Designing a minibinder against a YopX family protein

How does a small protein grip a surface that mixes exposed strand backbone, greasy side chains and positive charges? The YopX family protein from Megamonas funiformis poses this problem: a partner must pair with the backbone, cover the nonpolar groups and accommodate lysine and arginine, all at once. Every complex here is a computer model, and every binding outcome is a prediction drawn from it.

Target sequence: MDKILFRAKEKKNNTWVYGSYIQKGDTHLILPKGQYRSKKIHLYTLGQYVTTDPYGHDVYEGDILNVDDEYLALVDFDNERRGFVLNSTTLNEPFEDSITEFYVGGNKYDNPELVEEIEKRE

Starting binder, 93 residues: QEISTTQTIELLPNGIVRLIFILRSPNTTRTYTVYFSDEANNPAFRARIAAAIQAHFEAEEANEEEEEEEEDDDDDDDELVLPPLEEEEEEEQ

Predicted complex (target, then binder):
């Protein structure tokens, strides 16, 4: 598979970089695909590739999906289930190919409004 | 002085490889952990990563010993730089 496994925001400019993840002590780096120089990253933005949506866009941990044009859900990792899950106000479900319609609508780092929509009060 | 390197490789779920390097010199020991796809897991790629890590380790030791100039540096010198890919073997001889 030729998918880029990790992404994170580069510390210098807060732009997304995609590549292999390297940890040296407290320093966290991504080596971009096809490049020679690694980039220091903000660890809290680091996310792993999960799947590709039906429209060909890659889904990463931290992405916010639009499901059936009905609700938003956060792609997250669940240590107890040892897998990726979709989190919404009402659901916490394993992320599996049986989810019918979805597409990437943003991510929690660039789109805090979408996070607020997910967390909207009852 | 001699630098010893230990490599440990593990296959993780979802096609991820975890490669752990432990580099030791008389003065220090450092651990580097690299995560990449199993599809990229070939000896040439691993050798490039190992070389970059060793060069980085050696550079850090040299800097530690020398510089007491002001701490006016910017913090972007922790980056790893890989040698060029092998698409074209460098002159191996």
């Amino acid at each position: 598979m030729d998918k880029i496994l990790f992404r994170a925001k580069e510390k210098k400019n807060n732009t997304w970089v995609y590549g292999s993840y390297i940890q040296k002590g407290d320093t966290h780096l991504i080596l971009p695909k096809g490049q020679y120089r690694s980039k220091k990253i903000h660890l809290y933005t680091l996310g792993q590739y999960v799947t590709t949506d039906p429209y060909g866009h890659d889904v990463y941990e931290g992405d916010i999906l639009n499901v059936d044009d009905e609700y938003l859900a956060l792609v997250d990792f669940d240590n107890e289930r040892r897998g990726f899950v979709l989190n919404s106000t009402t659901l916490n479900e394993p992320f599996e190919d049986s989810i019918t319609e979805f597409y990437v609508g943003g991510n929690k780092y660039d789109n805090p409004e979408l996070v607020e929509e997910i967390e909207k009060r009852e | 002085q001699e630098i010893s390197t230990t490599q440990t490789i593990e296959l993780l779920p979802n096609g991820i490889v975890r490669l752990i390097f432990i580099l030791r010199s008389p003065n220090t020991t450092r651990t580097y952990t690299v995560y990449f796809s199993d599809e990229a897991n070939n000896p040439a790629f691993r050798a490039r990563i190992a070389a970059a890590i060793q060069a980085h380790f050696e550079a850090e030791e040299a800097n530690e010993e020398e510089e007491e100039e002001e701490e006016d540096d910017d913090d972007d010198d922790d980056e790893l730089v890989l040698p060029p890919l092998e698409e074209e073997e460098e002159e191996e001889q």

The binder lays its third strand along target Y21 and Q23, while its acidic tail runs past target Y36 to K40. Each design changes the running best, initially this starting binder, and is compared with it.

1. Problem: Binder P84, in the tail, rests against target Y36. What does P84->T do? Solution: Predicted affinity is about the same. Threonine makes no lasting contact, so the proline's touch seems dispensable. The starting binder remains the running best.

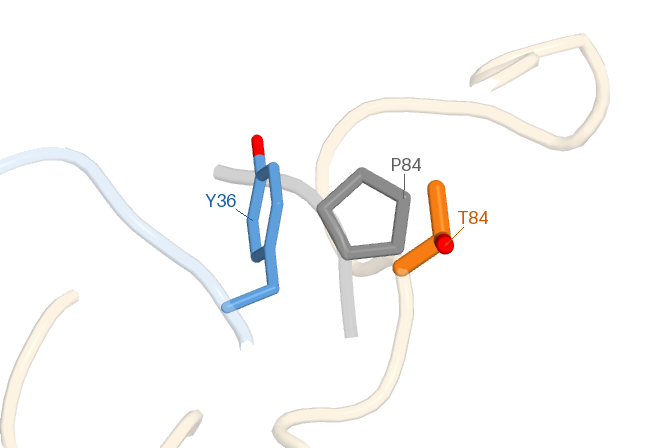
P84->T near target Y36, with the old side chain gray, the new one orange and target residues blue. Each close-up shows one of several predicted models, with close polar atoms joined by dashes; some don't hold up in repeat predictions, and the text doesn't count them.

2. Problem: Binder I16, on the second strand, lies against target L5 and Q48. What follows from I16->V, one carbon smaller? Solution: Predicted binding is stronger, and the change is carried forward. Valine keeps L5 and leaves Q48, while binder D78 gains a hydrogen bond to target T27. The smaller branched side chain may fit more comfortably here.

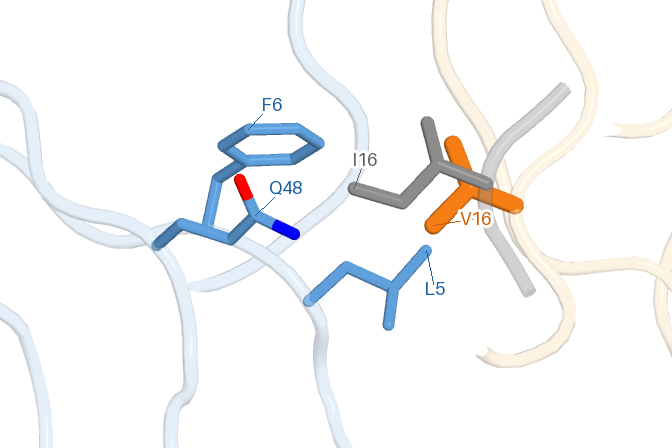
I16->V with target L5, F6 and Q48.

3. Problem: Binder H56, in the helix, leans on target K24. How does H56->D fare? Solution: It comes out ahead in the prediction and becomes the running best. Aspartate keeps the contact and adds a salt bridge to K24, which probably explains the gain, although the hydrogen bond from binder D78 disappears.

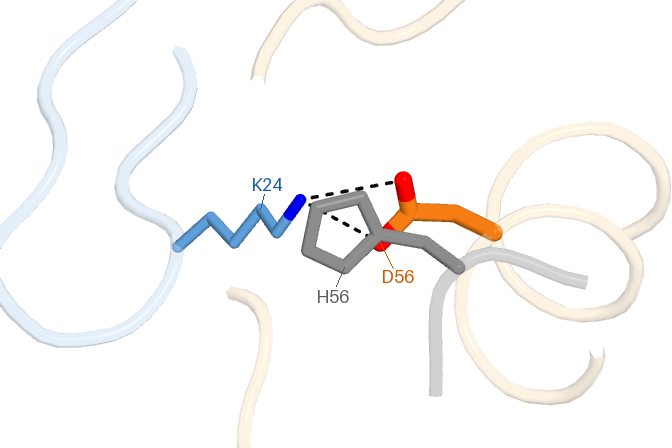
H56->D beside target K24.

4. Problem: Binder N14, in a loop, only grazes target Q48 and F84, and helix residue E61 has no regular partner. What about N14->R/E61->V? Solution: Predicted affinity is higher, and both changes stay. Arginine lies against target F84, while valine stays clear of the target. A long side chain reaching an aromatic ring is a plausible cause, but this pair alone cannot assign credit.

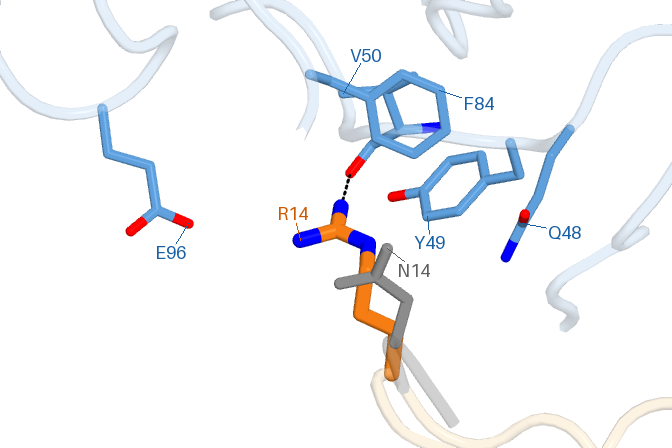
N14->R with target Q48, Y49, V50, F84 and E96.

5. Problem: Binder D56 pairs with target K24, and tail residue E79 now bridges target K24 and K40 while touching T27 and L29. What happens with D56->L/E79->K? Solution: Predicted binding is weaker, so both are discarded. Leucine makes only glancing contacts, lysine finds no partner, and the binder moves, breaking its L80 hydrogen bonds to target S38. Removing two acids and adding a positive charge probably suits these lysines poorly.

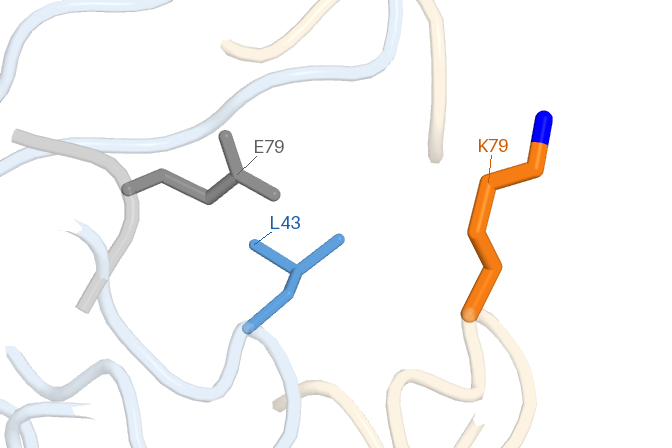
E79->K with target L43, the old binder laid onto the new pose.

6. Problem: Binder loop residue E39 just brushes target M1. Does E39->A matter? Solution: The prediction hardly moves, and the running best stands. Alanine skims target M1 and D2, and binder R14 gains a salt bridge to target E96. In this arrangement the glutamate appears to contribute little.

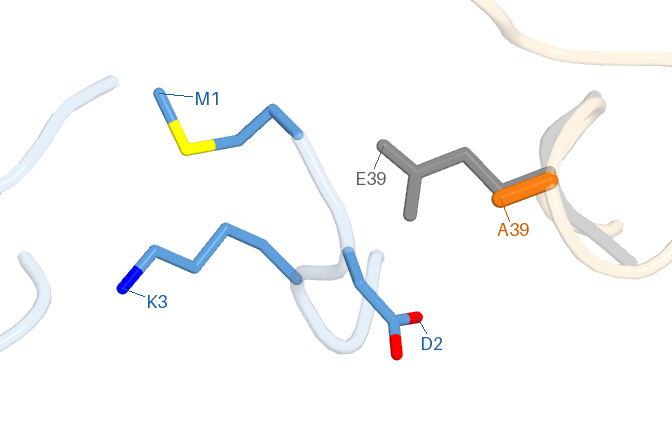
E39->A with target M1, D2 and K3.

7. Problem: Binder Y35 covers target F6 and Y21 and pairs with the Y21 backbone; its neighbor F36 lightly touches target L5 and S20. What does Y35->N/F36->W bring? Solution: Predicted affinity is lower, and neither is kept. Asparagine retains the contacts and adds a hydrogen bond to the Y21 backbone, while tryptophan settles against S20. A small amide may cover two aromatic rings less well, though tryptophan could also be responsible.

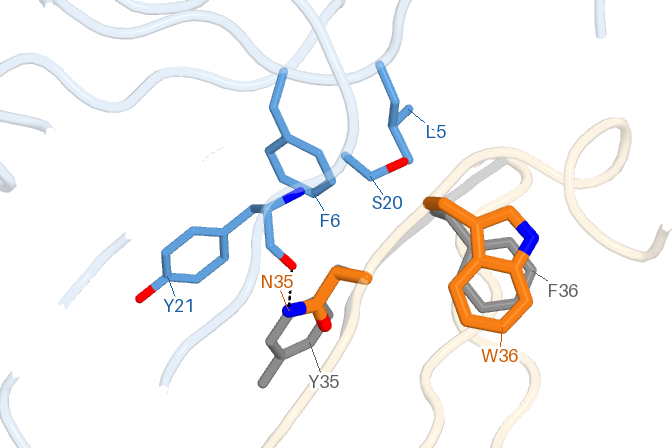
Y35->N/F36->W with target L5, F6, S20 and Y21.

8. Problem: Binder V34, on the third strand, sits against target I22. What is the effect of V34->F? Solution: The design falls behind in the prediction and is dropped. Phenylalanine still meets I22, but the binder sits differently, suggesting that the ring is too bulky for this spot.

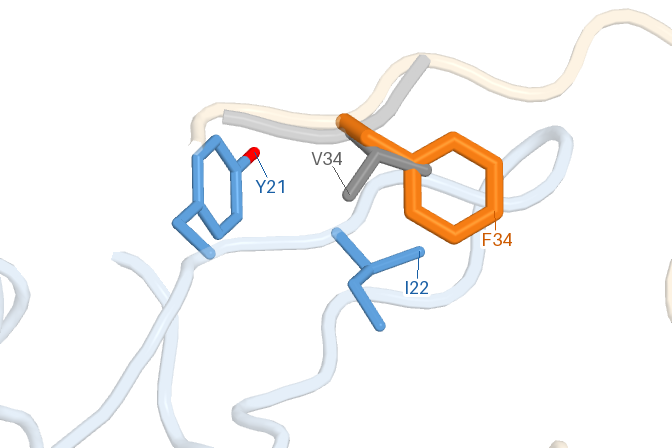
V34->F with target Y21 and I22.

9. Problem: Binder R48, in the helix, lies against target Y36. Where does R48->D lead? Solution: To weaker predicted binding, so arginine stays. Aspartate has no lasting target contact, and probably lacks both the reach and the positive charge that suit a tyrosine ring.

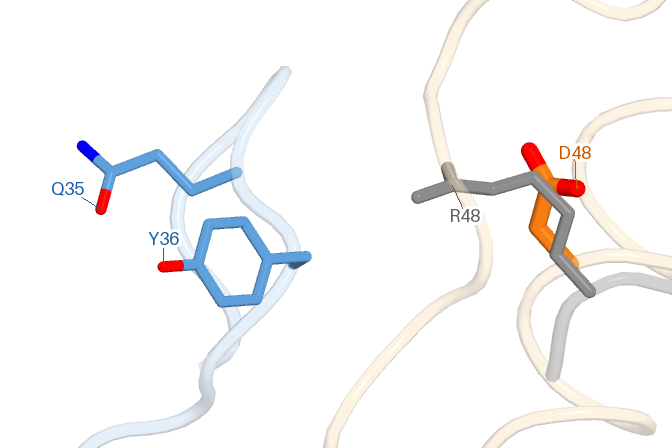
R48->D with target Q35 and Y36.

10. Problem: Binder Y35 covers target F6 and Y21, while tail residue L82 touches target L31 and Y36 and pairs with the Y36 backbone. How does Y35->L/L82->Y compare? Solution: Predicted affinity is much lower, and the pair is rejected. All those contacts persist, and the new tyrosine also reaches target I22, so contacts alone do not explain the drop. Both designs that remove the ring at binder position 35 fall behind, but each carries a second change.

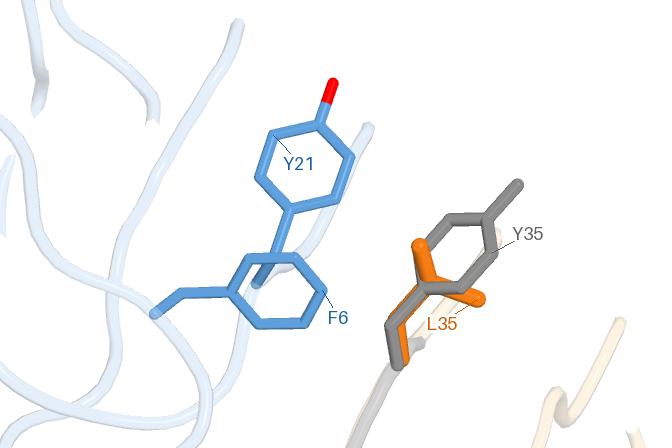
Y35->L with target F6 and Y21.

11. Problem: Binder F45, in the helix, touches target L31. What comes of F45->R? Solution: Predicted binding is essentially unchanged, and phenylalanine is retained. Arginine makes no regular contact, but the binder repositions, bringing its L85 onto target S20 and L31 and its L82 onto target I22. These tail leucines may compensate.

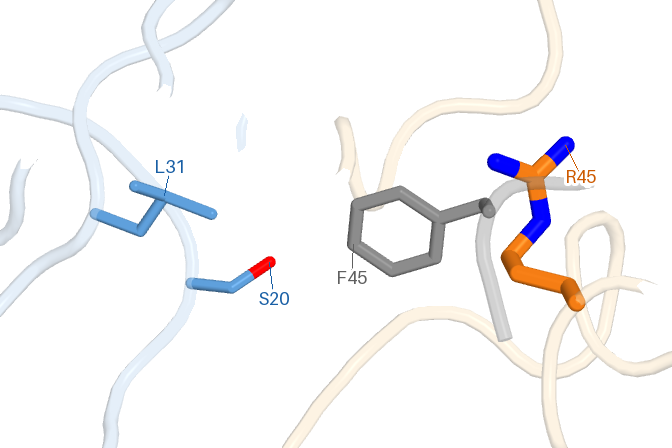
F45->R with target S20 and L31.

12. Problem: Binder Y32, on the third strand, rests on target K24, and binder R48 on target Y36. What does Y32->W/R48->Y do? Solution: It comes out behind in the prediction and is set aside. Tryptophan adds target I22, but binder L80 loses that residue, and the new tyrosine only grazes target Y36. Either crowding near I22 or the missing arginine could account for this.

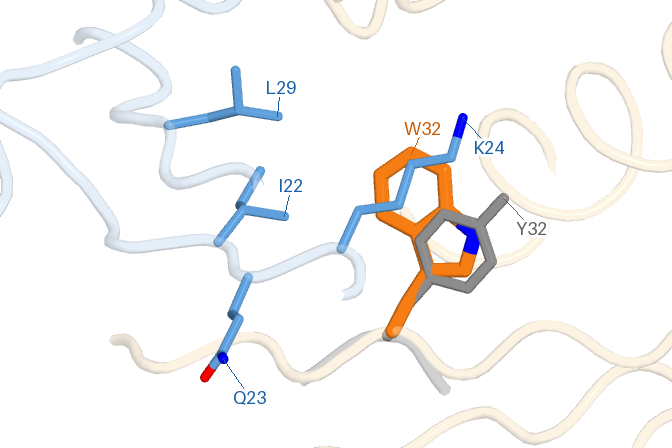
Y32->W with target I22, Q23, K24 and L29.

13. Problem: Binder helix residue E60 now only brushes target K24. How does E60->A turn out? Solution: Predicted affinity stays level, leaving the running best in place. Alanine has no partner, and binder R30 sits near the like-charged K24. With binder D56 already serving that lysine, E60 seems expendable.

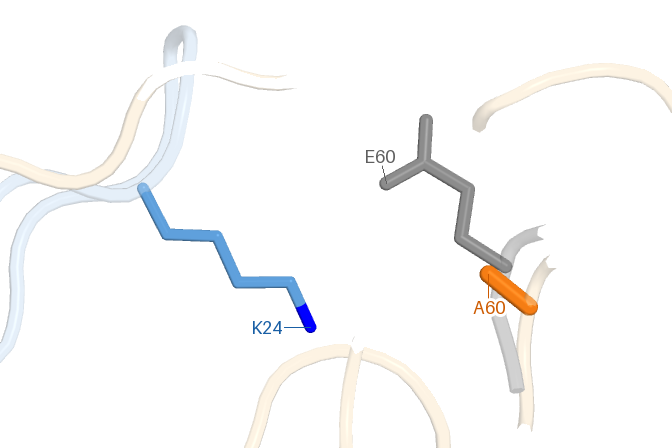
E60->A near target K24.

14. Problem: Binder R48 lies against target Y36. What happens with the nonpolar change R48->I? Solution: Predicted binding is far weaker, and the change is discarded. Isoleucine leaves Y36, merely skims target Q35, and the binder moves. A short, branched hydrocarbon apparently cannot stand in for arginine's long, charged side chain.

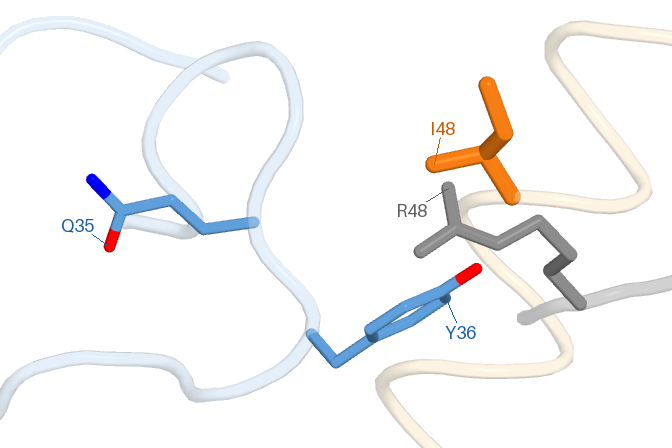
R48->I with target Q35 and Y36.

15. Problem: Binder helix residue I49 grazes target L31, while binder E79 bridges target K24 and K40. What is the net effect of I49->Y/E79->Q? Solution: The prediction is about even, and neither change is adopted. Tyrosine contacts target S20, I22 and L31, hydrogen bonding to S20, while glutamine gives up both salt bridges. A gain may cancel a loss, or both may matter little.

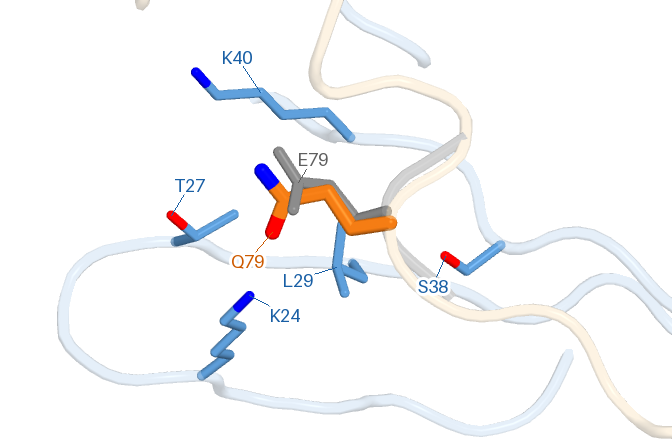
E79->Q with target K24, T27, L29, S38 and K40.

16. Problem: Binder R14 lies against target F84. What does R14->A reveal? Solution: Predicted affinity is lower, so arginine remains. Alanine loses the F84 contact. This single change supports the inference that arginine contributed to the gain in design 4.

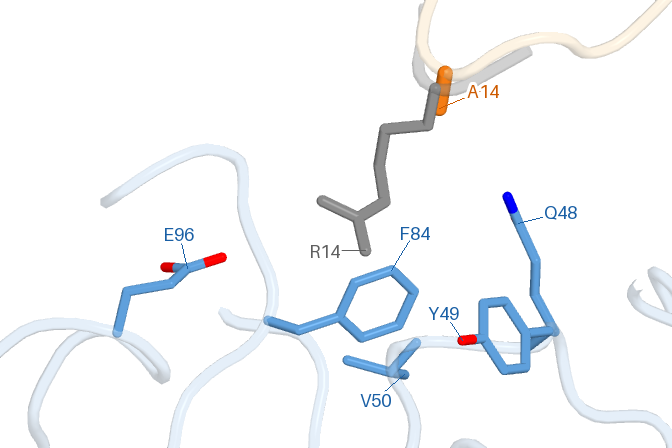
R14->A with target Q48, Y49, V50, F84 and E96.

17. Problem: Binder I49 lightly touches target L31, and tail residue D72 has no regular partner. How does I49->V/D72->E fare? Solution: It comes out ahead in the prediction and becomes the running best. Valine still just grazes L31, and glutamate has no partner either. These contacts do not explain the gain, and neither change can claim it alone.

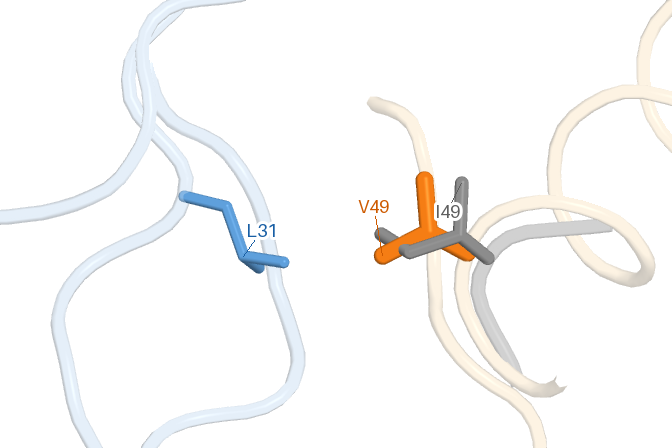
I49->V near target L31.

18. Problem: Binder F36 now brushes target I4, F6 and S20, and tail residue D78 skims target K24, T27, L29 and K40. What follows from F36->Y/D78->G? Solution: Predicted binding is much weaker, and both are dropped. The new residues also touch only lightly, but binder S37 loses its hydrogen bonds to target S20, and binder V16 slips from target F6 to L5. The added hydroxyl may disturb this loop, or glycine may loosen the tail.

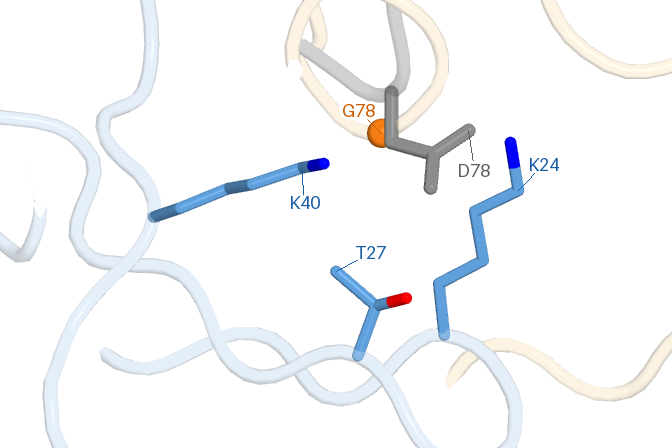
D78->G with target K24, T27 and K40.

19. Problem: Binder E39 now touches target K33 and hydrogen bonds to the target G34 backbone, while binder R48 only grazes target Y36. What about E39->A/R48->M? Solution: Predicted affinity is far lower, and the running best stands. Alanine loses both contacts, methionine skims target L31, and the binder moves, breaking backbone hydrogen bonds to target G25 and S20. Losing arginine fits the earlier results, but E39 may matter more than in design 6, now that it has partners.

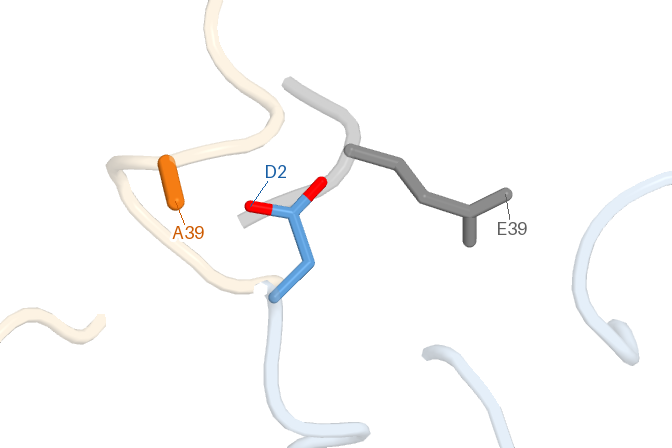
E39->A with target D2, the old binder laid onto the new pose.

The overall best is design 17, which carries N14->R/I16->V/I49->V/H56->D/E61->V/D72->E. Its interface is modeled with confidence, and its predicted binding is far stronger than that of the starting binder.

Final binder: QEISTTQTIELLPRGVVRLIFILRSPNTTRTYTVYFSDEANNPAFRARVAAAIQADFEAEVANEEEEEEEEEDDDDDDELVLPPLEEEEEEEQ

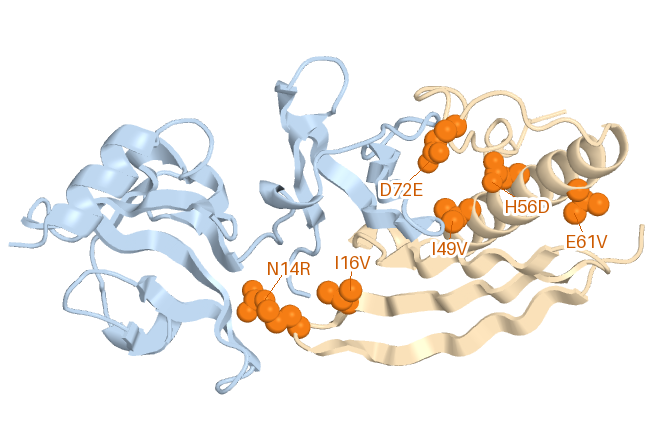
The final complex, with the target pale blue, the binder pale orange and side chains that differ from the start as orange spheres.

What does this target want? The predictions favor a binder strand whose T31, T33 and Y35 pair with the backbone of target G25, Q23 and Y21, and a tail whose L80 and L82 pair with target S38 and Y36. In the final model, binder S37 and D38 add hydrogen bonds to target S20 and I4.

Among side chains, they favor compact valines at binder positions 16 and 34, against target F6 and I22, and probably an aromatic ring at 35. They favor an acid at binder 56 for target K24, arginine at 14 against target V50 and F84, and arginine at 48 near target Y36, even though that last contact ends up faint.

The predictions argue against bulk at binder 34, replacing either arginine, and stripping both acids from positions 56 and 79. Binder P84, F45 and E60 each tolerate the one change tried. Extra contacts alone are a poor guide, since several designs gain them and still come out behind in the prediction.